A surface that mixes greasy side chains with charged ones poses a chemical problem: a binder has to cover the hydrocarbon without cutting the charges off from water or from a suitable partner. The site considered here, on a phage protein, was such a surface, built from helices and a neighboring loop. The binder was a nanobody. The structures and binding effects described below may be plausible, but all were computed and none was measured.

Target sequence: MQLTIKNKDLNTLYRVLDKIKITNMRANRGRAKLLAKVVDKINEYAKDETDLIDMYAAKDKDDKFVIDEHKNIKLADPAKLDELNDLLNELADEEIVIKGGEYSKRFIDFLNFLEECEDEFTSSEIILIDNILEQFEESKKGE

Starting nanobody: QVQLQESGGGLVQPGGSLRLSCAASGTRLGISATGWYRQAPGKERELVASIYVKDDTEYAESVEGRFTISRDNVKNTLYLQMNSLKPEDTAMYYCRDHSHSSWGQGTQVTVSS

Modelled complex:
């Protein structure tokens, strides 16, 4: 079992996983393993964002970012702002894969719970959940 | 659209400690210039602390050594740890995303005996 998630959706996925009330321990163990992998991917995404900004940021003689009067980070070349934003957007839209591996059965236990979940969700959370459940249905067809 | 929500304020005695939180959505705090501001009654908002990409920090002189700004990229949450609190720290505390010029609703900190 595996899930394909965009980088920009990882924090929403964390919030969904963190707020759902689960009393079924089989499903809870599945959530715990999925949470751990989501945290790893969030940290990877954050590092990649930081590396991009670091490449474009103006730096002083002490290698610190130069900050303007509005408390914004100055670019070394202001003409490259659109280039940086394009790269950040591309990174945000990048799809990453979360694989269950040895924990695939626990992921399935959680996903079965999620299909019946009664918690309240925002529109963005529902869209993400729907995408995940569609992937789950598609994985059943491949068996 | 950016939404910021502060919490953790309250009433505390001089010398006490509080930890403020600012949960964010619609923006990624880890790559934004973000900070804490405060406004005492009858005064202008003033910068308390800022945190930048790669965790570079900046503090107002009046709080340096007592307050610590930090963030959690997993929770997308900004923190202000306030130690050795003084009556002059009494204010409404706001978080701000400088990149989007967005403010939270504020959380009240009151330091009094």
């Amino acid at each position: 079992m595996q899930l394909t998630i965009k980088n920009k959706d990882l924090n929403t996925l964390y919030r969904v996983l963190d707020k759902i009330k689960i009393t079924n321990m089989r499903a809870n163990r599945g959530r715990a393993k999925l949470l751990a992998k989501v945290v790893d991917k969030i940290n990877e995404y954050a590092k990649d964002e930081t590396d991009l900004i670091d490449m474009y940021a103006a730096k002083d003689k002490d290698d610190k970012f130069v900050i303007d009067e509005h408390k914004n980070i100055k670019l070394a070349d202001p003409a490259k702002l659109d280039e940086l934003n394009d790269l950040l957007n591309e990174l945000a839209d990048e799809e990453i894969v979360i694989k269950g591996g040895e924990y695939s059965k626990r992921f399935i236990d959680f996903l079965n719970f999620l299909e019946e979940c009664e918690d309240e969700f925002t529109s963005s959370e529902i869209i993400l959940i729907d995408n995940i459940l569609e992937q789950f249905e598609e994985s059943k067809k491949g068996e | 659209q950016v939404q910021l929500q502060e919490s953790g304020g309250g009433l505390v005695q001089p010398g006490g400690s509080l930890r403020l939180s600012c949960a964010a959505s619609g923006t990624r705090l880890g790559i934004s210039a973000t900070g804490w501001y405060r406004q005492a009654p009858g005064k202008e908002r003033e910068l308390v602390a800022s945190i930048y990409v790669k965790d570079d920090t900046e503090y107002a002189e009046s709080v340096e050594g007592r307050f610590t700004i930090s963030r959690d990229n997993v929770k997308n949450t900004l923190y202000l740890q306030m130690n050795s609190l003084k009556p002059e720290d009494t204010a409404m505390y706001y978080c701000r995303d400088h990149s989007h010029s967005s403010w939270g609703q504020g959380t009240q900190v009151t330091v009094s005996s």

Residues are numbered sequentially along each chain, not by an antibody scheme. In the starting model, the nanobody's CDR1 loop lay against the target helix bearing Glu49 and Ile53, while CDR2 reached from that helix to the target loop running from Phe65 to Ile73. CDR3 touched target Lys71, and framework Val74 sat among target Tyr14, Val39 and Ile42. Each variant changed only the nanobody and was compared with the best design so far, called the reference.

## Positions 33 and 52

Changing alanine 33 to aspartate in CDR1 and tyrosine 52 to threonine in CDR2 was computed to be unfavorable. Asp33 rested against target Lys71, which the alanine had only grazed, but formed no salt bridge. Thr52 met target Phe65 in place of the tyrosine's partner, Ile67, and the binder's Val53 lost touch with target Ile73. Weaker coverage of the hydrophobic loop may have contributed, though neither change was tested alone.

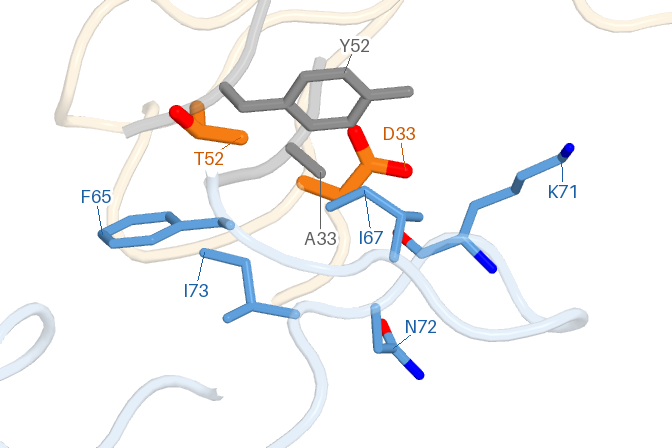
Tyrosine 52 to threonine and alanine 33 to aspartate near target Phe65, Ile67 and Lys71, with old side chains gray, new ones orange and target residues blue. Throughout, dashed lines are the polar contacts of just the one model drawn; the text follows the consensus of the predictions, so the two can differ.

## Positions 31 and 53

With isoleucine 31 changed to leucine and valine 53 to arginine, predicted affinity was far lower, and no reliable binding pose emerged. Ile31 in CDR1 had leaned on target Glu49 and Ile53, while Val53 in CDR2 had nestled among target Thr50, Ile53, Phe65 and Ile73. A long, charged arginine seemed a poor match for that mostly nonpolar hollow, although the leucine could have shared the blame.

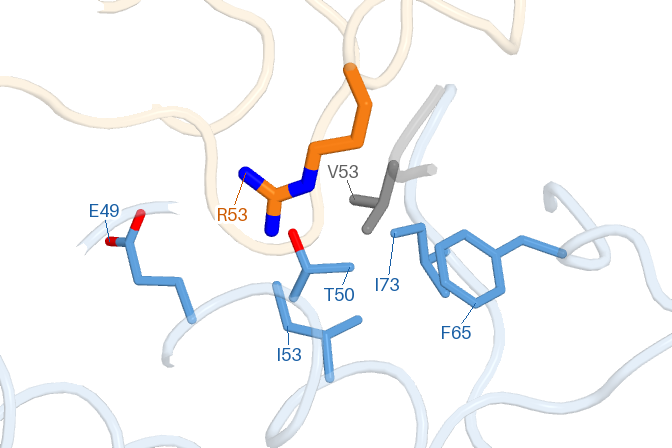
Valine 53 to arginine, with target Thr50, Ile53, Phe65 and Ile73.

## Position 52

On its own, tyrosine 52 to isoleucine was predicted to be neutral. The isoleucine kept the contact with target Ile67 and added Phe65 and Ile73. An aliphatic side chain could apparently stand in for the ring here, but touching more residues brought no advantage. The starting design remained the reference.

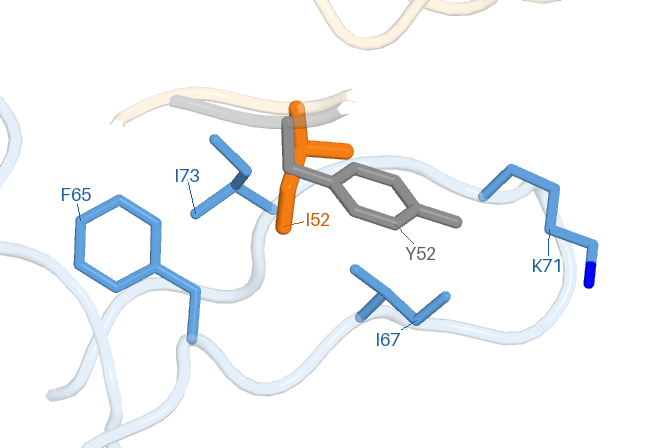
Tyrosine 52 to isoleucine, with target Phe65, Ile67, Lys71 and Ile73.

## Positions 28 and 53

Arginine 28 to leucine, together with valine 53 to phenylalanine, was predicted to be strongly deleterious. The complex could not be modelled with confidence. In CDR1, Arg28 had hydrogen-bonded to target Asn11, lain against Tyr45 and formed a salt bridge with Glu49. Leucine could supply neither polar interaction, and phenylalanine may have been too bulky for the valine's hollow.

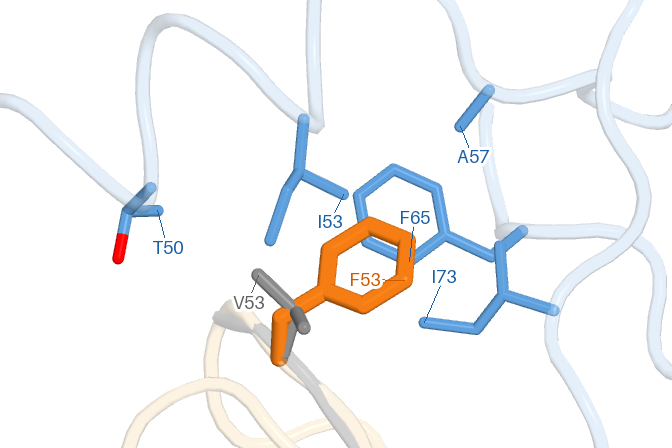
Valine 53 to phenylalanine near target Thr50, Ile53, Phe65 and Ile73, with the variant laid onto the earlier design's pose.

## Positions 29 and 32

Predicted affinity was higher after leucine 29 was changed to histidine and serine 32 to tyrosine. Neither original CDR1 residue had made a lasting contact. His29 now reached target Leu88 and hydrogen-bonded to Asn89, while Tyr32 lay against target Ile53 and hydrogen-bonded to Glu49. Rings with polar groups plausibly suited this mixed surface, offsetting the binder's loss of its Arg28 salt bridge and hydrogen bond. Both changes entered the reference.

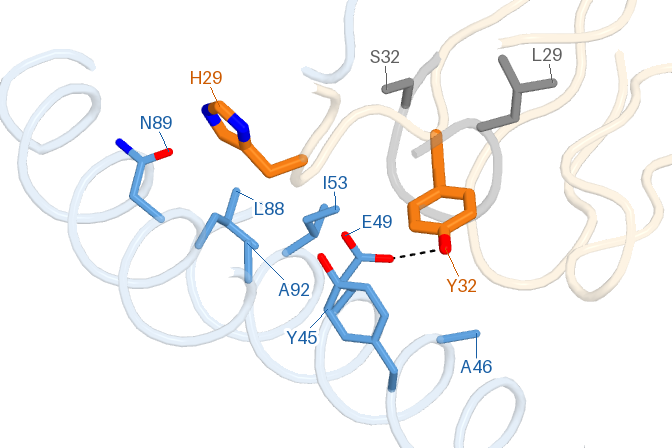
Leucine 29 to histidine and serine 32 to tyrosine near target Glu49, Ile53, Leu88 and Asn89, with the old binder laid onto the new pose.

## Positions 30 and 52

The pairing of glycine 30 to tyrosine with tyrosine 52 to phenylalanine was computed to be highly unfavorable, leaving no trustworthy pose. The backbone of Gly30, in CDR1, had hydrogen-bonded to target Glu49. Tyr52 in this reference contacted target Ile67, Lys71 and Ile73 and hydrogen-bonded to the Lys71 backbone. Phenylalanine lacks the hydroxyl for that bond, and a large ring in place of glycine may have crowded or reshaped CDR1.

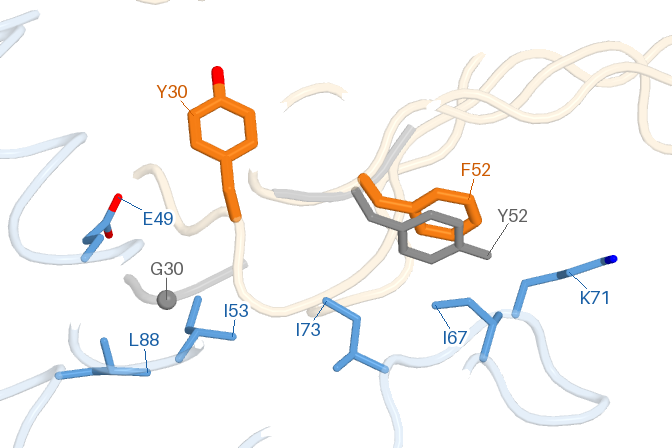
Tyrosine 52 to phenylalanine and glycine 30 to tyrosine, with target Glu49, Ile67, Lys71 and Ile73.

## Position 56

Aspartate 56 to tyrosine left predicted affinity about the same. This CDR2 position exchanged a salt bridge with target Lys64 for packing against Phe65 and Ile67, while the binder's His29 let go of target Asn89. The gains and losses seemed to cancel, and the change was not kept.

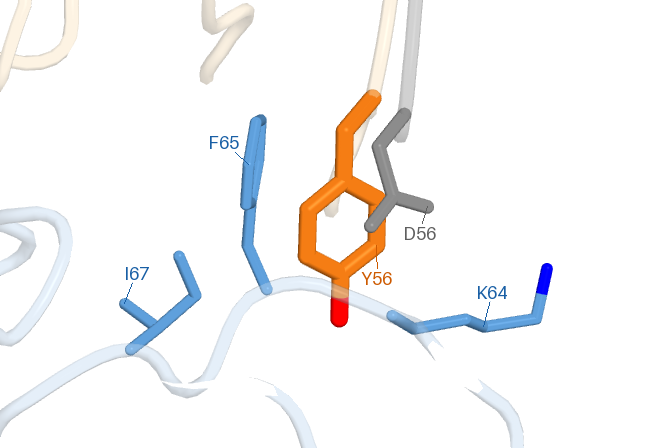
Aspartate 56 to tyrosine, with target Lys64, Phe65 and Ile67.

## Position 99

Serine 99 to tryptophan, in CDR3, was predicted to be beneficial. The serine had offered only a backbone hydrogen bond to target Asn72. Tryptophan preserved it, settled against target Leu84 and hydrogen-bonded to Asn85. An indole, with a broad nonpolar face and an NH donor, appeared well matched to a leucine beside an asparagine. This variant became the reference.

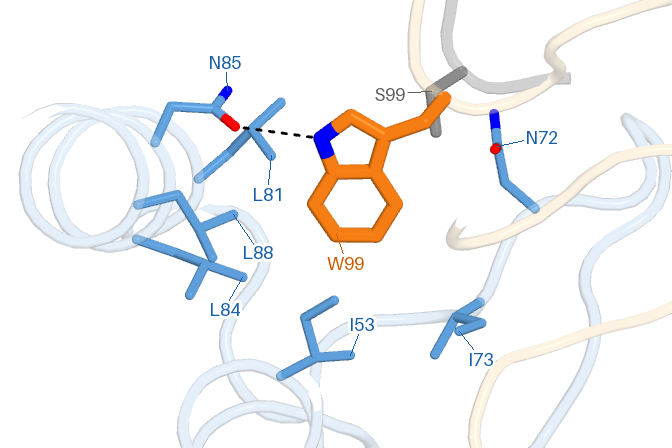
Serine 99 to tryptophan, with target Asn72, Leu81, Leu84 and Asn85.

## Positions 56 and 58

When aspartate 56 and glutamate 58 were both changed to leucine, predicted affinity was much lower and the model found no dependable pose. Asp56 had only brushed target Lys64 and Phe65 in this reference, whereas Glu58, also in CDR2, had formed a salt bridge with target Lys71. Removing the lysine's partner was the likelier cause, though the pair could not establish that.

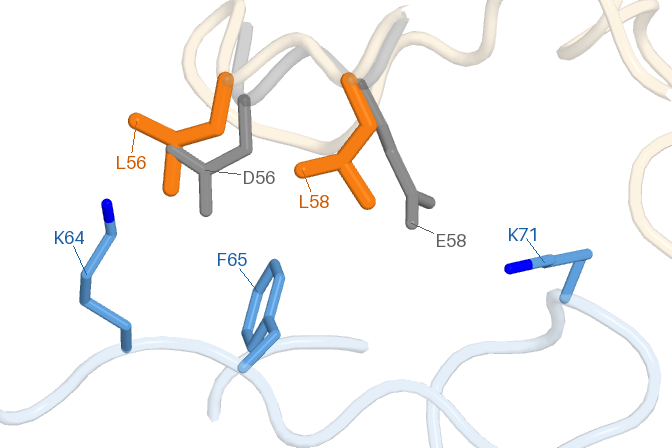
Glutamate 58 to leucine and aspartate 56 to leucine near target Lys64, Phe65 and Lys71, with the variant laid onto the earlier design's pose.

## Positions 29 and 52

Histidine 29 to phenylalanine plus tyrosine 52 to lysine was predicted to be severely deleterious. Phe29 did not maintain the histidine's contact with target Leu88. Lys52 scarcely reached target Ile67 and gave up the tyrosine's hold on Lys71 and Ile73, and the whole binder shifted. A positive charge probably fitted badly among isoleucines and next to another lysine.

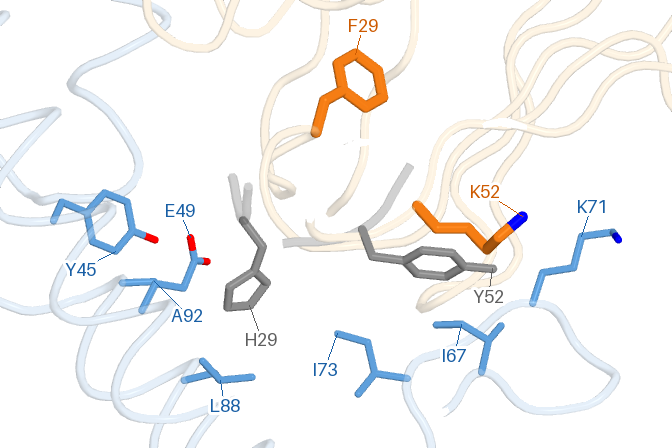
Tyrosine 52 to lysine and histidine 29 to phenylalanine, with target Ile67, Lys71, Ile73 and Leu88.

## Positions 29 and 52 again

Combining histidine 29 to phenylalanine with tyrosine 52 to leucine was computed to be unfavorable. Phe29 again found no steady partner. Leu52 retained target Ile67 and Lys71 but lost Ile73 and the hydrogen bond to the Lys71 backbone. This variant differed from the previous one only at position 52, so its milder predicted penalty suggested that the loop accepted a hydrophobic residue more readily than a cation.

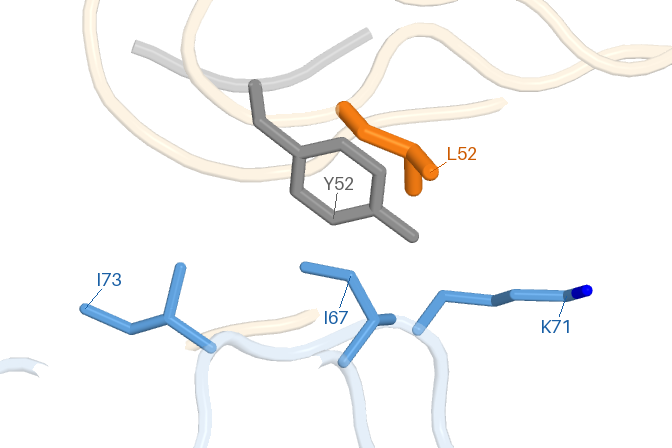
Tyrosine 52 to leucine, with target Ile67, Lys71 and Ile73.

## Positions 28 and 99

Arginine 28 to glutamate and tryptophan 99 to isoleucine together gave far lower predicted affinity. Position 28 moved from target Lys8 to Asn89. Ile99 touched target Ile53 but lost the tryptophan's links to Asn72, Leu84 and Asn85, and the binder's Lys54 came away from target Thr50 and Phe65. Either the missing indole or the reversed charge on an acid-rich target could have been responsible.

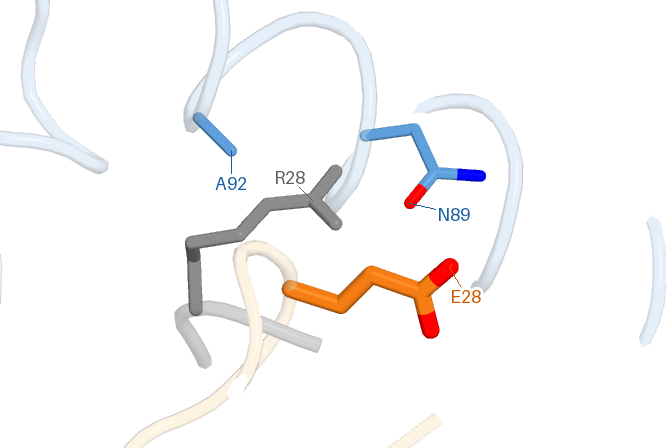
Arginine 28 to glutamate near target Asn89 and Ala92, with the old binder laid onto the new pose.

## Position 98

The change of histidine 98 to asparagine in CDR3 was predicted to be neutral. Asparagine reproduced the packing on target Lys71, the hydrogen bond to its backbone and the main-chain bond to Asn72, although the binder's Trp99 lost its own bond to that asparagine. A polar group seemed sufficient without a ring. The reference kept His98.

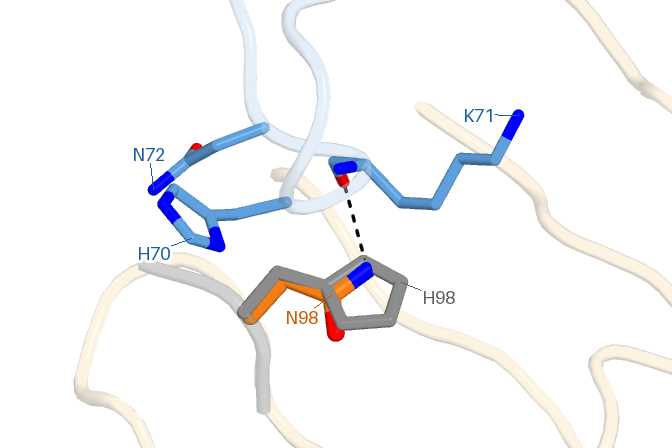
Histidine 98 to asparagine, with target His70, Lys71 and Asn72.

## Position 96

Predicted affinity was essentially unchanged by arginine 96 to glycine. This CDR3 arginine had only skimmed target His70, so there was probably little to lose. Elsewhere, the binder's Arg28 gained a hydrogen bond to target Asn89. The change was not carried forward.

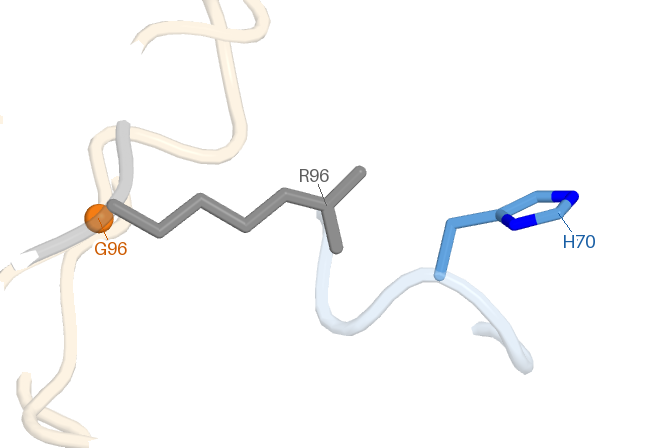
Arginine 96 to glycine, beside target His70.

## Position 54

Lysine 54 to arginine, in CDR2, was computed to be neither favorable nor unfavorable. Both residues formed a salt bridge with target Asp54 and lay against Phe65. Arginine added a hydrogen bond to the backbone of target Asp63, but lost Thr50 and approached the like charge of Lys59, perhaps cancelling any gain. Lysine stayed.

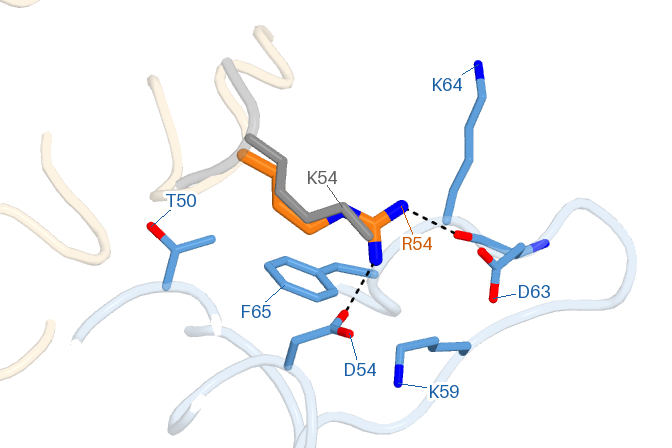
Lysine 54 to arginine, with target Asp54, Lys59, Asp63 and Phe65.

## Position 99 again

Predicted affinity was lower with tryptophan 99 changed to tyrosine. The hydrogen bonds to target Asn72 and Asn85 survived, but the packing against Leu84 did not, and the binder's Tyr32 also parted from target Glu49. Hydrogen bonding alone apparently could not replace the indole's larger nonpolar surface.

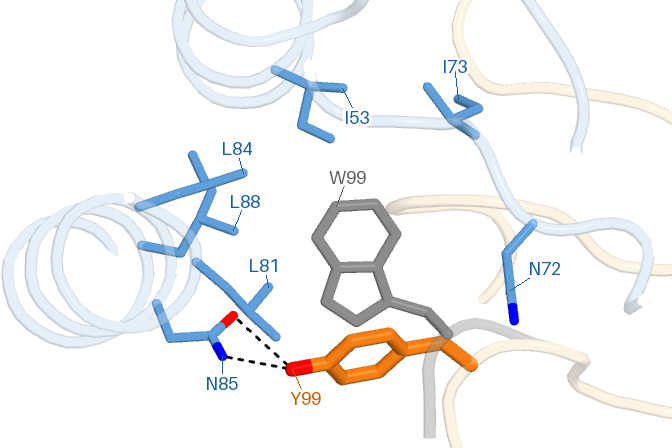
Tryptophan 99 to tyrosine, with target Asn72, Leu81, Leu84 and Asn85.

## Positions 33 and 56

Alanine 33 to proline with aspartate 56 to leucine was computed to be favorable. Both original residues had been at the fringe of contact. Pro33 now pressed against target Asn72 and may have stiffened CDR1, while Leu56 covered target Ile67. The binder's Trp99 also reached target Leu81, although its Tyr32 left target Glu49 and Ile53.

Credit could not be divided between the changes, and both joined the reference. Leucine 56 was evidently acceptable in this setting, which strengthened the suspicion that the earlier double-leucine variant had suffered from losing the binder's Glu58.

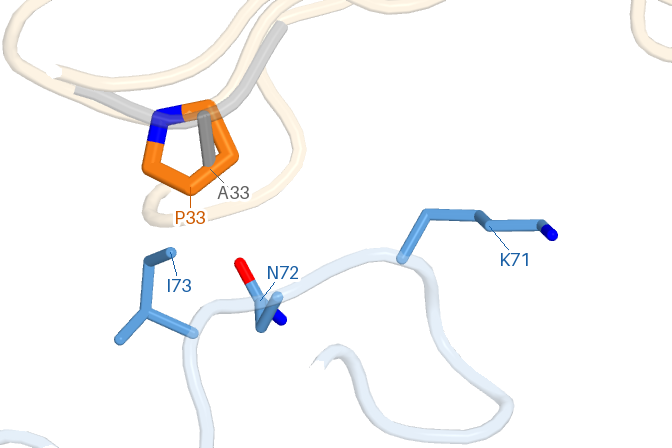
Alanine 33 to proline, with target Lys71, Asn72 and Ile73.

## Positions 32 and 99

Changing tyrosine 32 and tryptophan 99 both to phenylalanine was predicted to be deleterious. Phe32 rested on target Leu88 as the tyrosine had. Phe99 retained target Leu81 and the backbone bond to Asn72, but lost Leu84 and the hydrogen bond to Asn85. That pointed to position 99, in line with the single tyrosine change there, although a cost at position 32 could not be excluded.

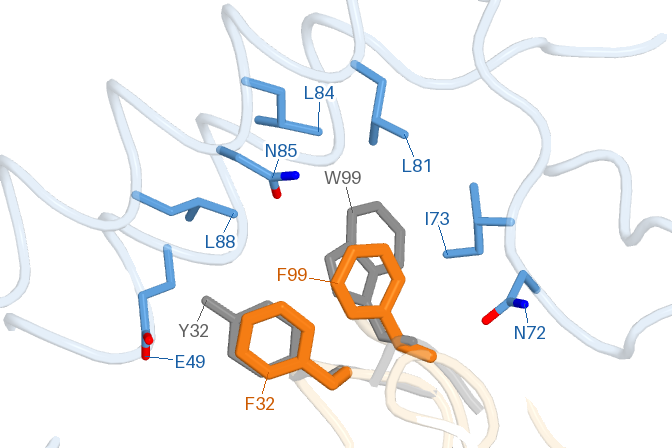
Tryptophan 99 to phenylalanine and tyrosine 32 to phenylalanine, with target Leu81, Leu84, Asn85 and Leu88.

## The design and its target

The best design carried leucine 29 to histidine, serine 32 to tyrosine, alanine 33 to proline, aspartate 56 to leucine and serine 99 to tryptophan. Its predicted affinity was far higher than that of the starting nanobody, and its interface was modelled with confidence.

Final nanobody: QVQLQESGGGLVQPGGSLRLSCAASGTRHGIYPTGWYRQAPGKERELVASIYVKDLTEYAESVEGRFTISRDNVKNTLYLQMNSLKPEDTAMYYCRDHWHSSWGQGTQVTVSS

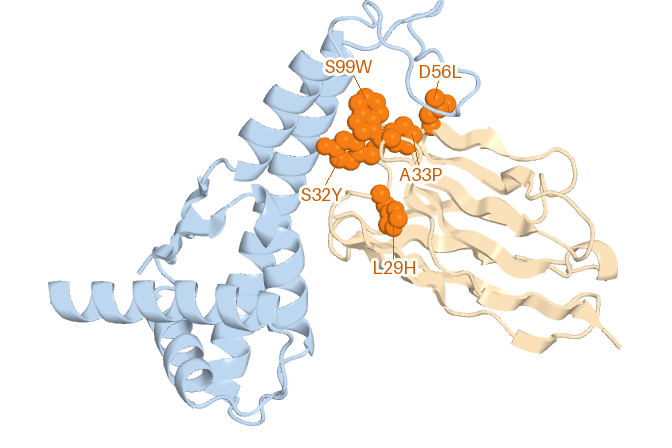
The whole final complex, with the target pale blue, the binder pale orange and side chains that differ from the start shown as orange spheres.

The predictions favored tryptophan at binder position 99, spanning target Leu81 and Leu84 and hydrogen-bonding to Asn85. Against the target's hydrophobic loop, they favored tyrosine or isoleucine at 52 and a compact valine at 53. Histidine 29 with tyrosine 32, and proline 33 with leucine 56, were supported only as pairs, and His29 had no steady contact in the final model.

Around these positions, the favored design matched charges: binder Arg28 with target Glu49, a lysine or arginine at binder 54 with target Asp54, and binder Glu58 with target Lys71. A polar residue at binder 98 engaged the target loop's backbone, while framework Val74 kept its nonpolar seat among target Tyr14, Val39 and Ile42, a contact no variant tested.

The predictions argued most directly against shrinking Trp99 or putting a lysine at 52. On the weaker evidence of paired changes, they also discouraged bulk at 30, bulk or charge at 53, phenylalanine at 29 and removal of the charges carried by Arg28 and Glu58.